Target: DUF465 domain-containing protein from Nitrospirota.

Target sequence: MKEKHIELKEKLRRENDEYLLLEEKHDKLEREIRSLNRKHVLTPEDEVIRKNLQKEKLLAKDMMMKIFREEENRQKKGKGK

Starting minibinder sequence: PTRTERRLATMQDIARMASGQAEELAAMLSELESSGAPEDAIEEARRLLESTRAKLARANAGVERLKVRVAEERRTGRAEGDDDDSQ

Modelled complex:
């Protein structure tokens, strides 16, 4: 089960530019959020930026999950019995 | 729609998301600059805007590539990955 999901993600990275672009965006946003969270003091301006990053990370993840499910369903149909 | 047409729609959605985020970041940056916000917040917003615009450019290039593929498939009657999932 986990191995199948890993293989599917690796396939998508190689073959689906949409997925790769979203994954790169999601990972960059995650790194930026971690950088903000490590600051000793977060200013109100930092919080506004962090909220924008969190929203965009969630949106990217939602689209990645949609692509993943579509490919998962496609493989189930293609394998038949 | 064909599989390529669905991928085009998805890449168009990605471009729309990036465009909306770039608009939000540009507005945020303008407000930070005009309000005299700390320099590190201004620089962070600038980096994010630049990164988002780069992603938008990549998404727009992807849209154009997929449009060409859709037009080719319509002329030739061929669809990428011809199988049951090409709906």

Nothing here was measured; the structures and the effects on binding are all computed predictions.

Predicted affinity following p.Arg58Lys and p.Leu66Gly, both in the binder's second helix, turns out far lower than for the starting design. Originally, Arg58 lies against target Leu21 and forms a salt bridge with target Glu24, while Leu66 only grazes target Glu18. The candidate cannot be placed reliably on the target. Glycine may destabilize the helix, but its effect cannot be separated from that of the lysine.

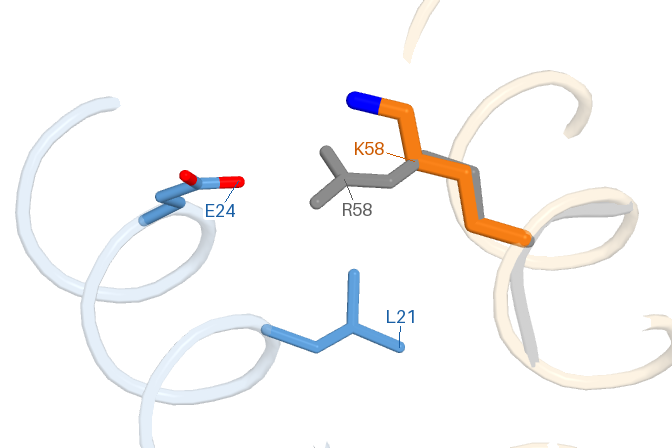
The p.Arg58Lys mutation, overlaid on the earlier pose, with the old side chain gray, the new one orange, and target Leu21 and Glu24 blue. These views use one predicted model apiece and draw its polar contacts as dashes; the description keeps to bonds found in a majority of the models.

Engineered into the running best, still the starting design, p.Met11Phe and p.Gln21Glu greatly loosen predicted binding. In the binder's first helix, Met11 rests on target Asp17 and Glu18, and Gln21 hydrogen-bonds to target Lys25 and Asn52 while touching Glu56. No dependable complex emerges after the change. A negative charge next to target Glu56 is a plausible cause.

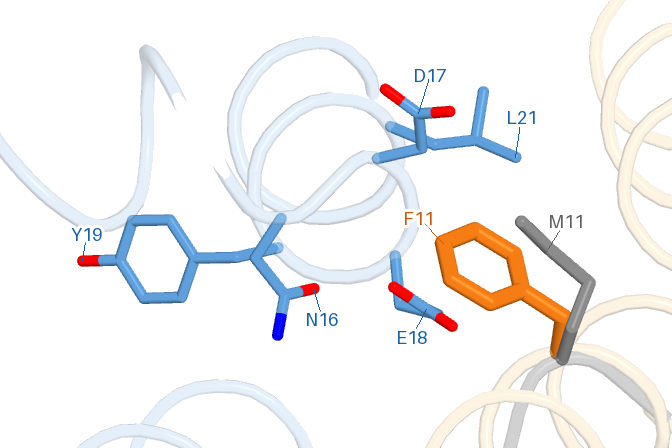
The p.Met11Phe mutation, overlaid on the earlier pose, near target Asp17, Glu18 and Leu21.

For p.Arg7Lys with p.Gln21Tyr, the computed effect on binding is strongly unfavorable. Arg7, in the binder's first helix, starts out salt-bridged to target Glu18, but the candidate's position is too uncertain to assign new contacts. A rigid ring may fit poorly in the polar site of binder Gln21, and lysine may not reproduce arginine's packing.

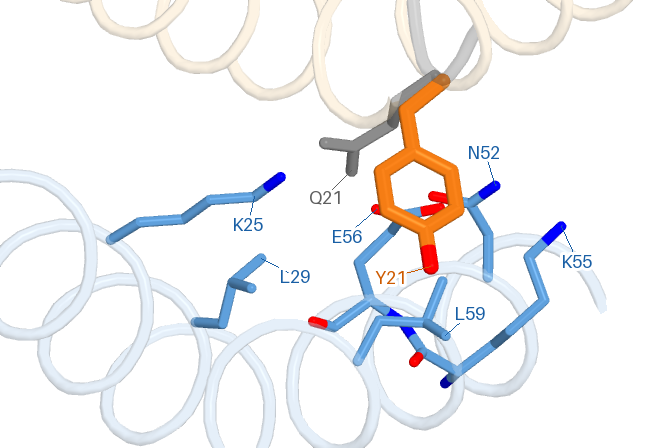
The p.Gln21Tyr mutation, overlaid on the earlier pose, among target Lys25, Asn52 and Glu56.

The binder next receives p.Met11His and p.Ala37His, and the outcome is a steep decline in predicted binding. Histidines replace the methionine that lies on target Asp17 and Glu18 and a loop alanine that skims target Glu45. Without a reliable arrangement for the new complex, the contacts do not explain the loss.

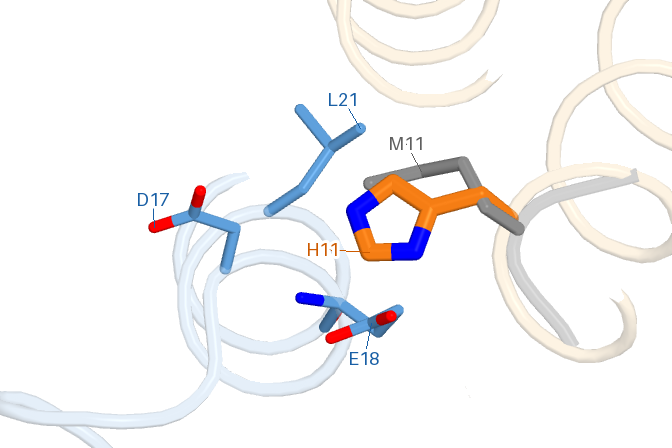
The p.Met11His mutation, overlaid on the earlier pose, beside target Asp17, Glu18 and Leu21.

Grafting p.Arg7Lys and p.Leu66Asn onto the running best greatly loosens its modelled grip. Both original residues meet target Glu18, Leu66 only marginally, and again no trustworthy pose results. Asparagine, like glycine, suits a helix less well than leucine does. However, both candidates carrying Lys7 also fare badly, so either mutation could be responsible.

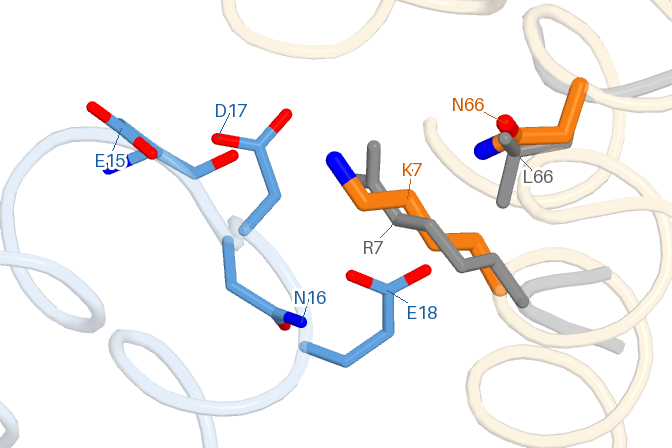
The p.Arg7Lys and p.Leu66Asn mutations, overlaid on the earlier pose, near target Glu15 through Glu18.

The predicted consequence of p.Glu44Leu and p.Lys55Phe for complex formation is a large gain. In the binder's second helix, Glu44 sits close to the like-charged target Glu32, whereas Leu44 nestles against target Leu36 and Ile49. Binder Arg47 now forms a salt bridge with that glutamate. Phe55 gives up the lysine's salt bridge to target Glu24 but stays against Leu21 and Lys25. Relief of repulsion and better nonpolar packing probably outweigh the losses, which include the hydrogen bond from binder Gln21 to target Asn52. Neither mutation can be credited alone, and both carry forward in the new running best.

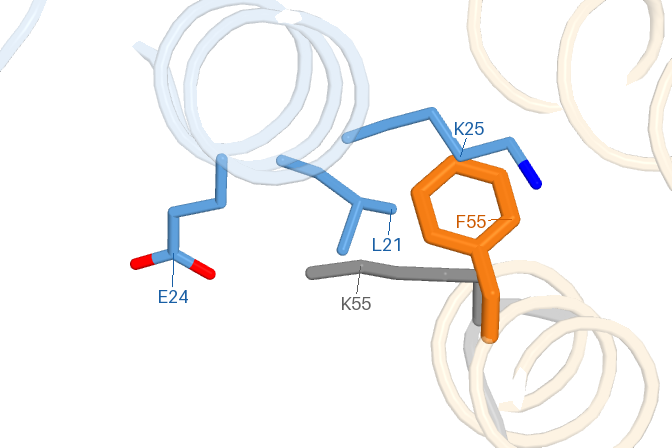
The p.Lys55Phe mutation with target Leu21, Glu24 and Lys25.

Expected affinity following p.Ala41Tyr and p.Thr52Trp turns out about the same. Both positions, on the binder's second helix, previously make little contact. Tyr41 now lies against target Glu45, Asp46 and Ile49, while Trp52 reaches target Lys25 and hydrogen-bonds to Glu56. Binder Mets28 loses its hold on target Val48 and Ile49, which may offset the added surface. The pair is not kept.

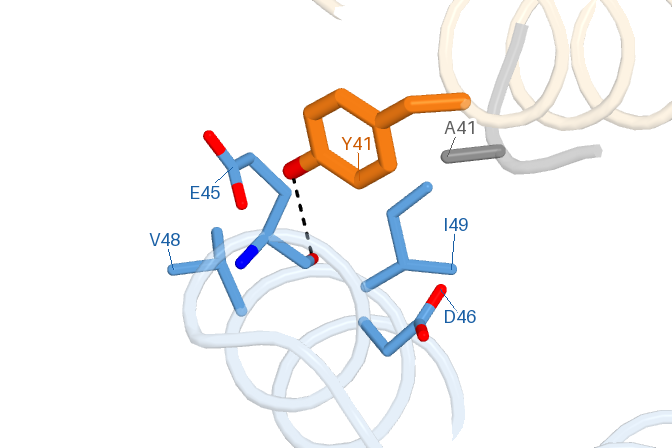
The p.Ala41Tyr mutation with target Glu45, Asp46, Val48 and Ile49.

Built into the running best, p.Met11Phe and p.Leu44Tyr preserve predicted binding without improving it, and are set aside. Phe11 stays on target Asp17 and Glu18 but lacks the contact with Leu21 that methionine makes in this background. Tyr44 retains the packing against target Leu36 and Ile49 and adds a hydrogen bond to Glu32, suggesting that this site accepts more than one large, uncharged side chain.

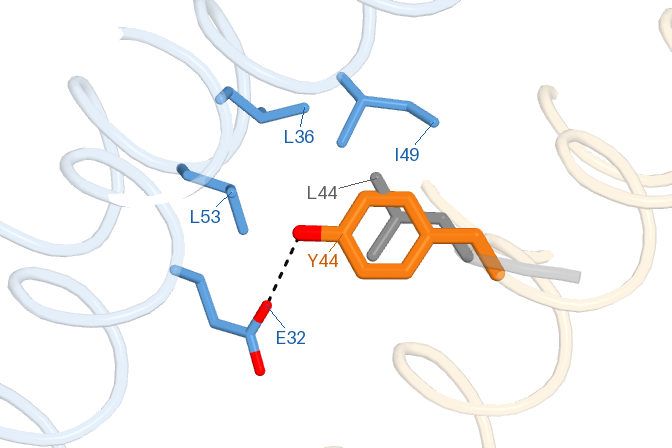
The p.Leu44Tyr mutation with target Glu32, Leu36, Ile49 and Leu53.

The computed effect of p.Arg7Tyr with p.Thr52Glu on binding is essentially null. Tyr7 still leans on target Glu18, though without a salt bridge. Glu52 turns a marginal contact with target Lys25 into a salt bridge but also approaches the like-charged Glu56. These gains and costs may cancel, and the running best stands.

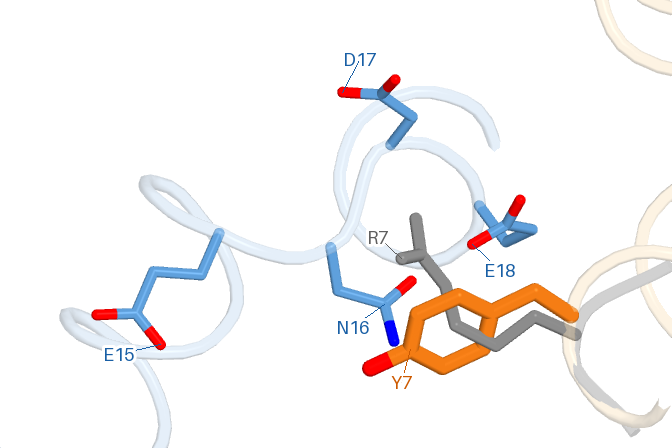
The p.Arg7Tyr mutation beside target Glu15 through Glu18.

Another candidate carries p.Leu48Phe and p.Ala59Tyr, and predicted binding declines sharply. Phe48 keeps the leucine's contacts with target Glu32 and Leu53 and adds Leu29. Tyr59 meets target Glu18, where alanine merely brushes Leu21. On the binder's other helix, Arg7 and Thr10 lose their packing against target Glu18, and Thr10 also leaves target Ile67. The added bulk may shift how the helices sit.

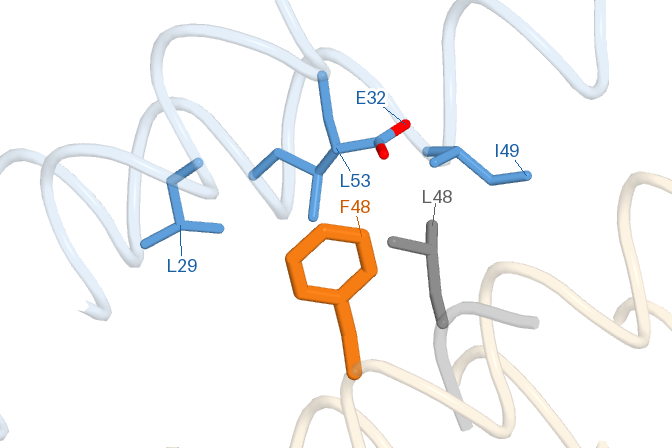
The p.Leu48Phe mutation with target Leu29, Glu32, Ile49 and Leu53.

Adding p.Arg7Ile and p.Ile14Trp to the running best severely weakens its modelled grip. Ile7 has no lasting target contact, so both the packing and the salt bridge with target Glu18 disappear. Trp14 keeps the isoleucine's contacts with target Glu18 and Leu22 and reaches Met63, while binder Met11 comes away from target Asp17. Lost contact at position 7, crowding by tryptophan, or both could account for the result.

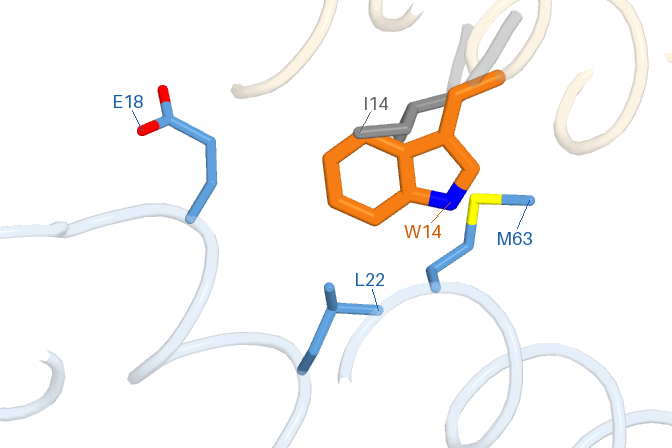
The p.Ile14Trp mutation, with the old binder overlaid on the new pose, beside target Glu18, Leu22 and Met63.

For complex formation, p.Ala41Leu with p.Leu44Ala brings a predicted loss. Leu41 makes fuller contact than alanine with target Glu45, Asp46 and Ile49, but Ala44 no longer reaches target Leu36 or Ile49. Binder Met28 also loses contact with target Asn52. Extra bulk one helical turn away apparently does not replace a large side chain at position 44.

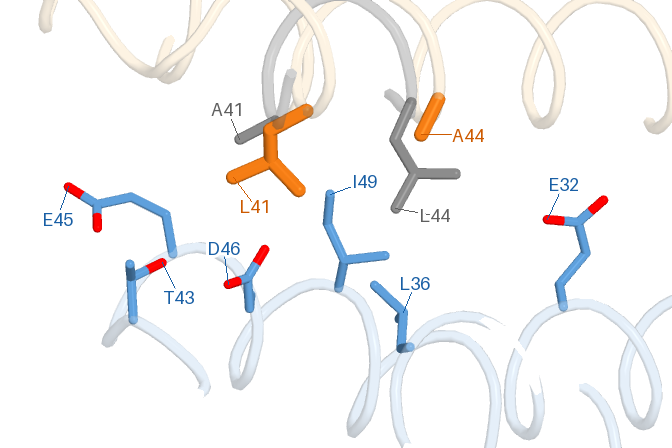
The p.Ala41Leu and p.Leu44Ala mutations with target Leu36, Glu45, Asp46 and Ile49.

Predicted affinity after p.Gln21Arg and p.Leu25Thr is roughly unchanged. Where Gln21 simply touches target Glu56, arginine forms a salt bridge with it, hydrogen-bonds to target Asn52 and lies along Lys55 and Leu59. Thr25 also hydrogen-bonds to target Asn52, which the leucine hardly reaches. Repulsion from target Lys55 and the cost of stripping water from polar groups may absorb the benefit. Neither mutation is retained.

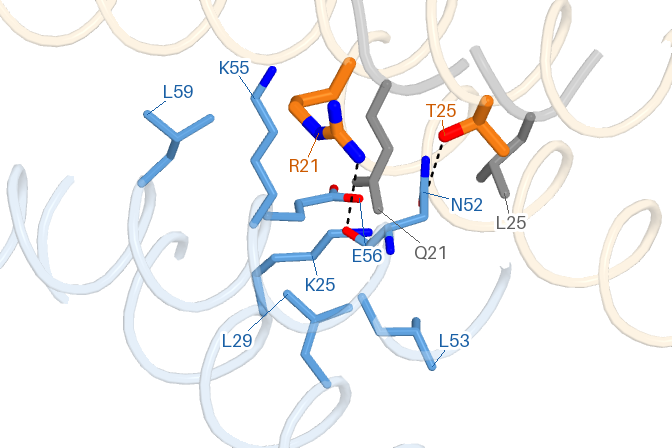
The p.Gln21Arg and p.Leu25Thr mutations with target Asn52, Lys55, Glu56 and Leu59.

Introduced into the running best, p.Ala37Ile and p.Ser51Ala leave expected binding much as it is, and are not adopted. In the binder's loop, Ile37 rests on target Glu45 just as alanine does. Ala51 loses the serine's hydrogen bond to target Lys28, while binder Gln21 regains its bond to target Asn52. The serine hydroxyl seems dispensable here.

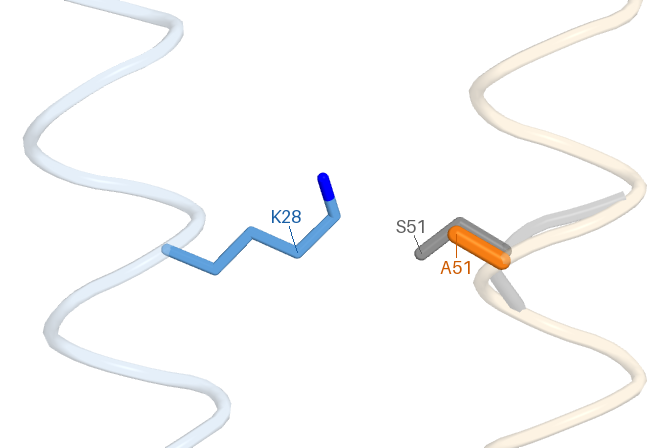
The p.Ser51Ala mutation next to target Lys28.

The computed effect of p.Ala18Leu with p.Arg65Lys on binding is favorable. Ala18, in the binder's first helix, has no consistent partner, whereas leucine reaches target Lys25, whose long aliphatic stem offers a surface for nonpolar packing. Lys65 preserves the arginine's salt bridge with target Asp17, and binder Phe55 gains contact with target Glu24. The new leucine contact is a plausible explanation, although neither mutation is tested alone. Both carry forward in the running best.

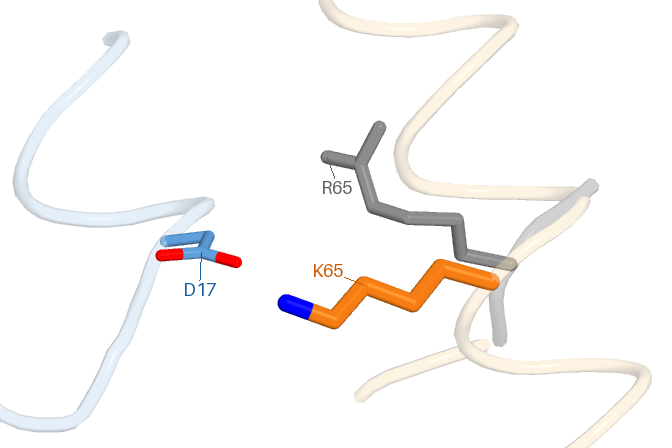
The p.Arg65Lys mutation next to target Asp17.

The binder then receives p.Asp13Trp and p.Arg58Asn, with no appreciable change in predicted binding. Trp13 settles on target Met63, which aspartate scarcely touches, but binder Ile14 and Met17 lose that same partner, suggesting an exchange of contacts with little net gain. Asn58 stays against target Leu21 without the salt bridge to Glu24. The running best is retained.

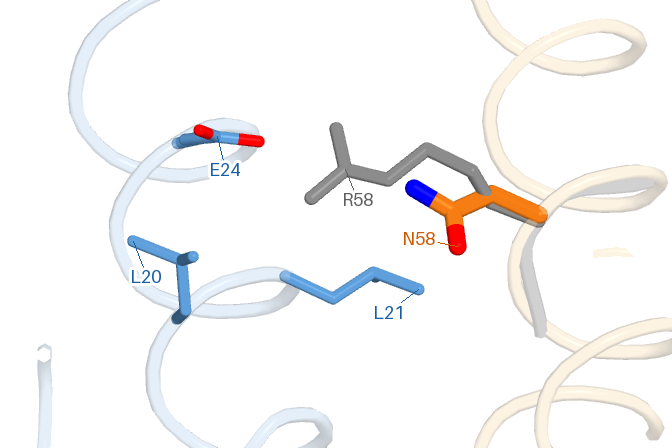
The p.Arg58Asn mutation with target Leu20, Leu21 and Glu24.

Grafting p.Met11Phe and p.Asp40Glu onto the running best leaves its modelled grip about the same. Phe11 adds target Leu21 to the methionine's contacts with Asp17 and Glu18. Glu40 keeps the salt bridge to target Lys39 and avoids the aspartate's closeness to target Asp46. Binder Thr10 loses contact with target Glu18, perhaps offsetting these changes, and the pair is not carried forward.

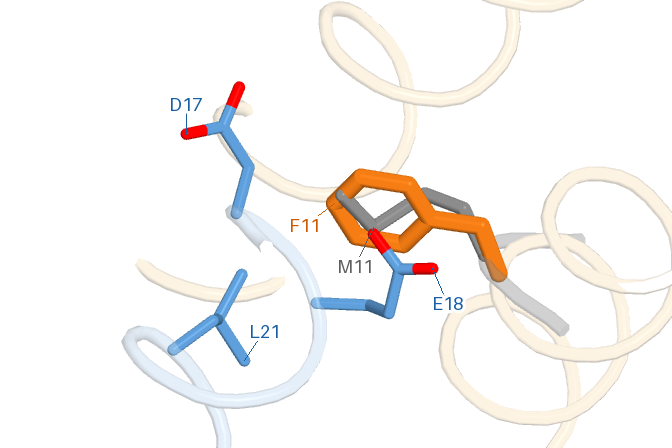
The p.Met11Phe mutation with target Asp17, Glu18 and Leu21.

For complex formation, p.Ala37Ser with p.Asp40Ser is predicted to make little difference. Ser37 maintains the loop's contact with target Glu45. Ser40 gives up the salt bridge to target Lys39 but also removes a negative charge near target Asp46, plausibly an even trade. The running best stays in place.

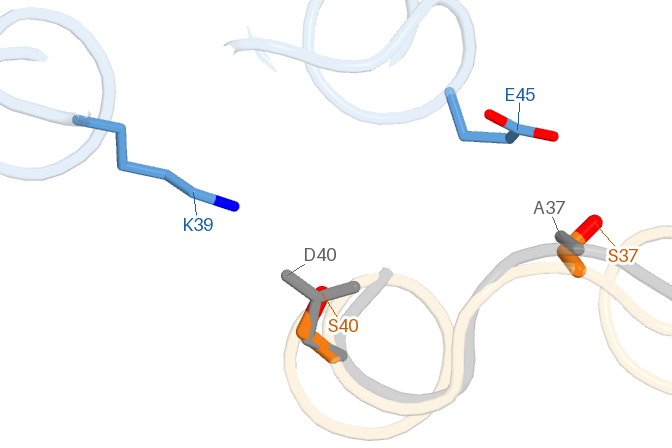
The p.Ala37Ser and p.Asp40Ser mutations with target Lys39 and Glu45.

The best design overall carries p.Ala18Leu, p.Glu44Leu, p.Lys55Phe and p.Arg65Lys. It ranks far above the start in predicted binding, and its interface is modelled with confidence.

Final sequence: PTRTERRLATMQDIARMLSGQAEELAAMLSELESSGAPEDAIELARRLLESTRAFLARANAGVEKLKVRVAEERRTGRAEGDDDDSQ

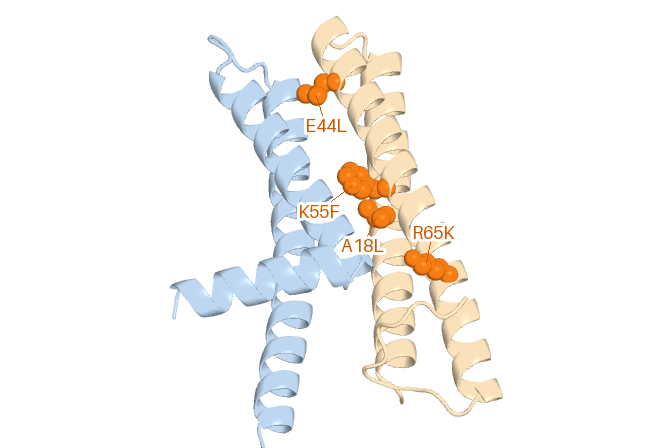
The whole final complex, with the target pale blue, the binder pale orange and the side chains that differ from the start as orange spheres.

The predictions favor a binder that presents nonpolar side chains along both helices. Binder position 44 does best with a large, uncharged residue, leucine or tyrosine, against target Leu36 and Ile49. The favored design also places Phe55 over target Leu21, Glu24, Lys25 and Lys28, and Leu18 against target Lys25, so even charged target residues serve as packing surfaces. Binder Ile14, Met17, Met28 and Leu48 extend this face, meeting target Leu22, Leu59, Ile49 and Leu53, respectively. Because the mutations come in pairs, preferences at single positions remain inferences.

Around that face, the favored design sets positive binder residues at positions 3, 7, 47 and 65 opposite target Glu71, Glu18, Glu32 and Asp17. The salt bridges from binder positions 40 and 58 appear dispensable. Position 7 seems to suit arginine or tyrosine, while candidates with lysine or isoleucine there rank far lower.

The predictions argue against glutamate or alanine at binder position 44, glutamate or tyrosine at 21, histidine at 11 together with 37, and poor helix formers at 66. Aromatic bulk at 14, or at 48 and 59 together, also accompanies large predicted losses. Added contacts bring little expected benefit when they displace packing that is already there.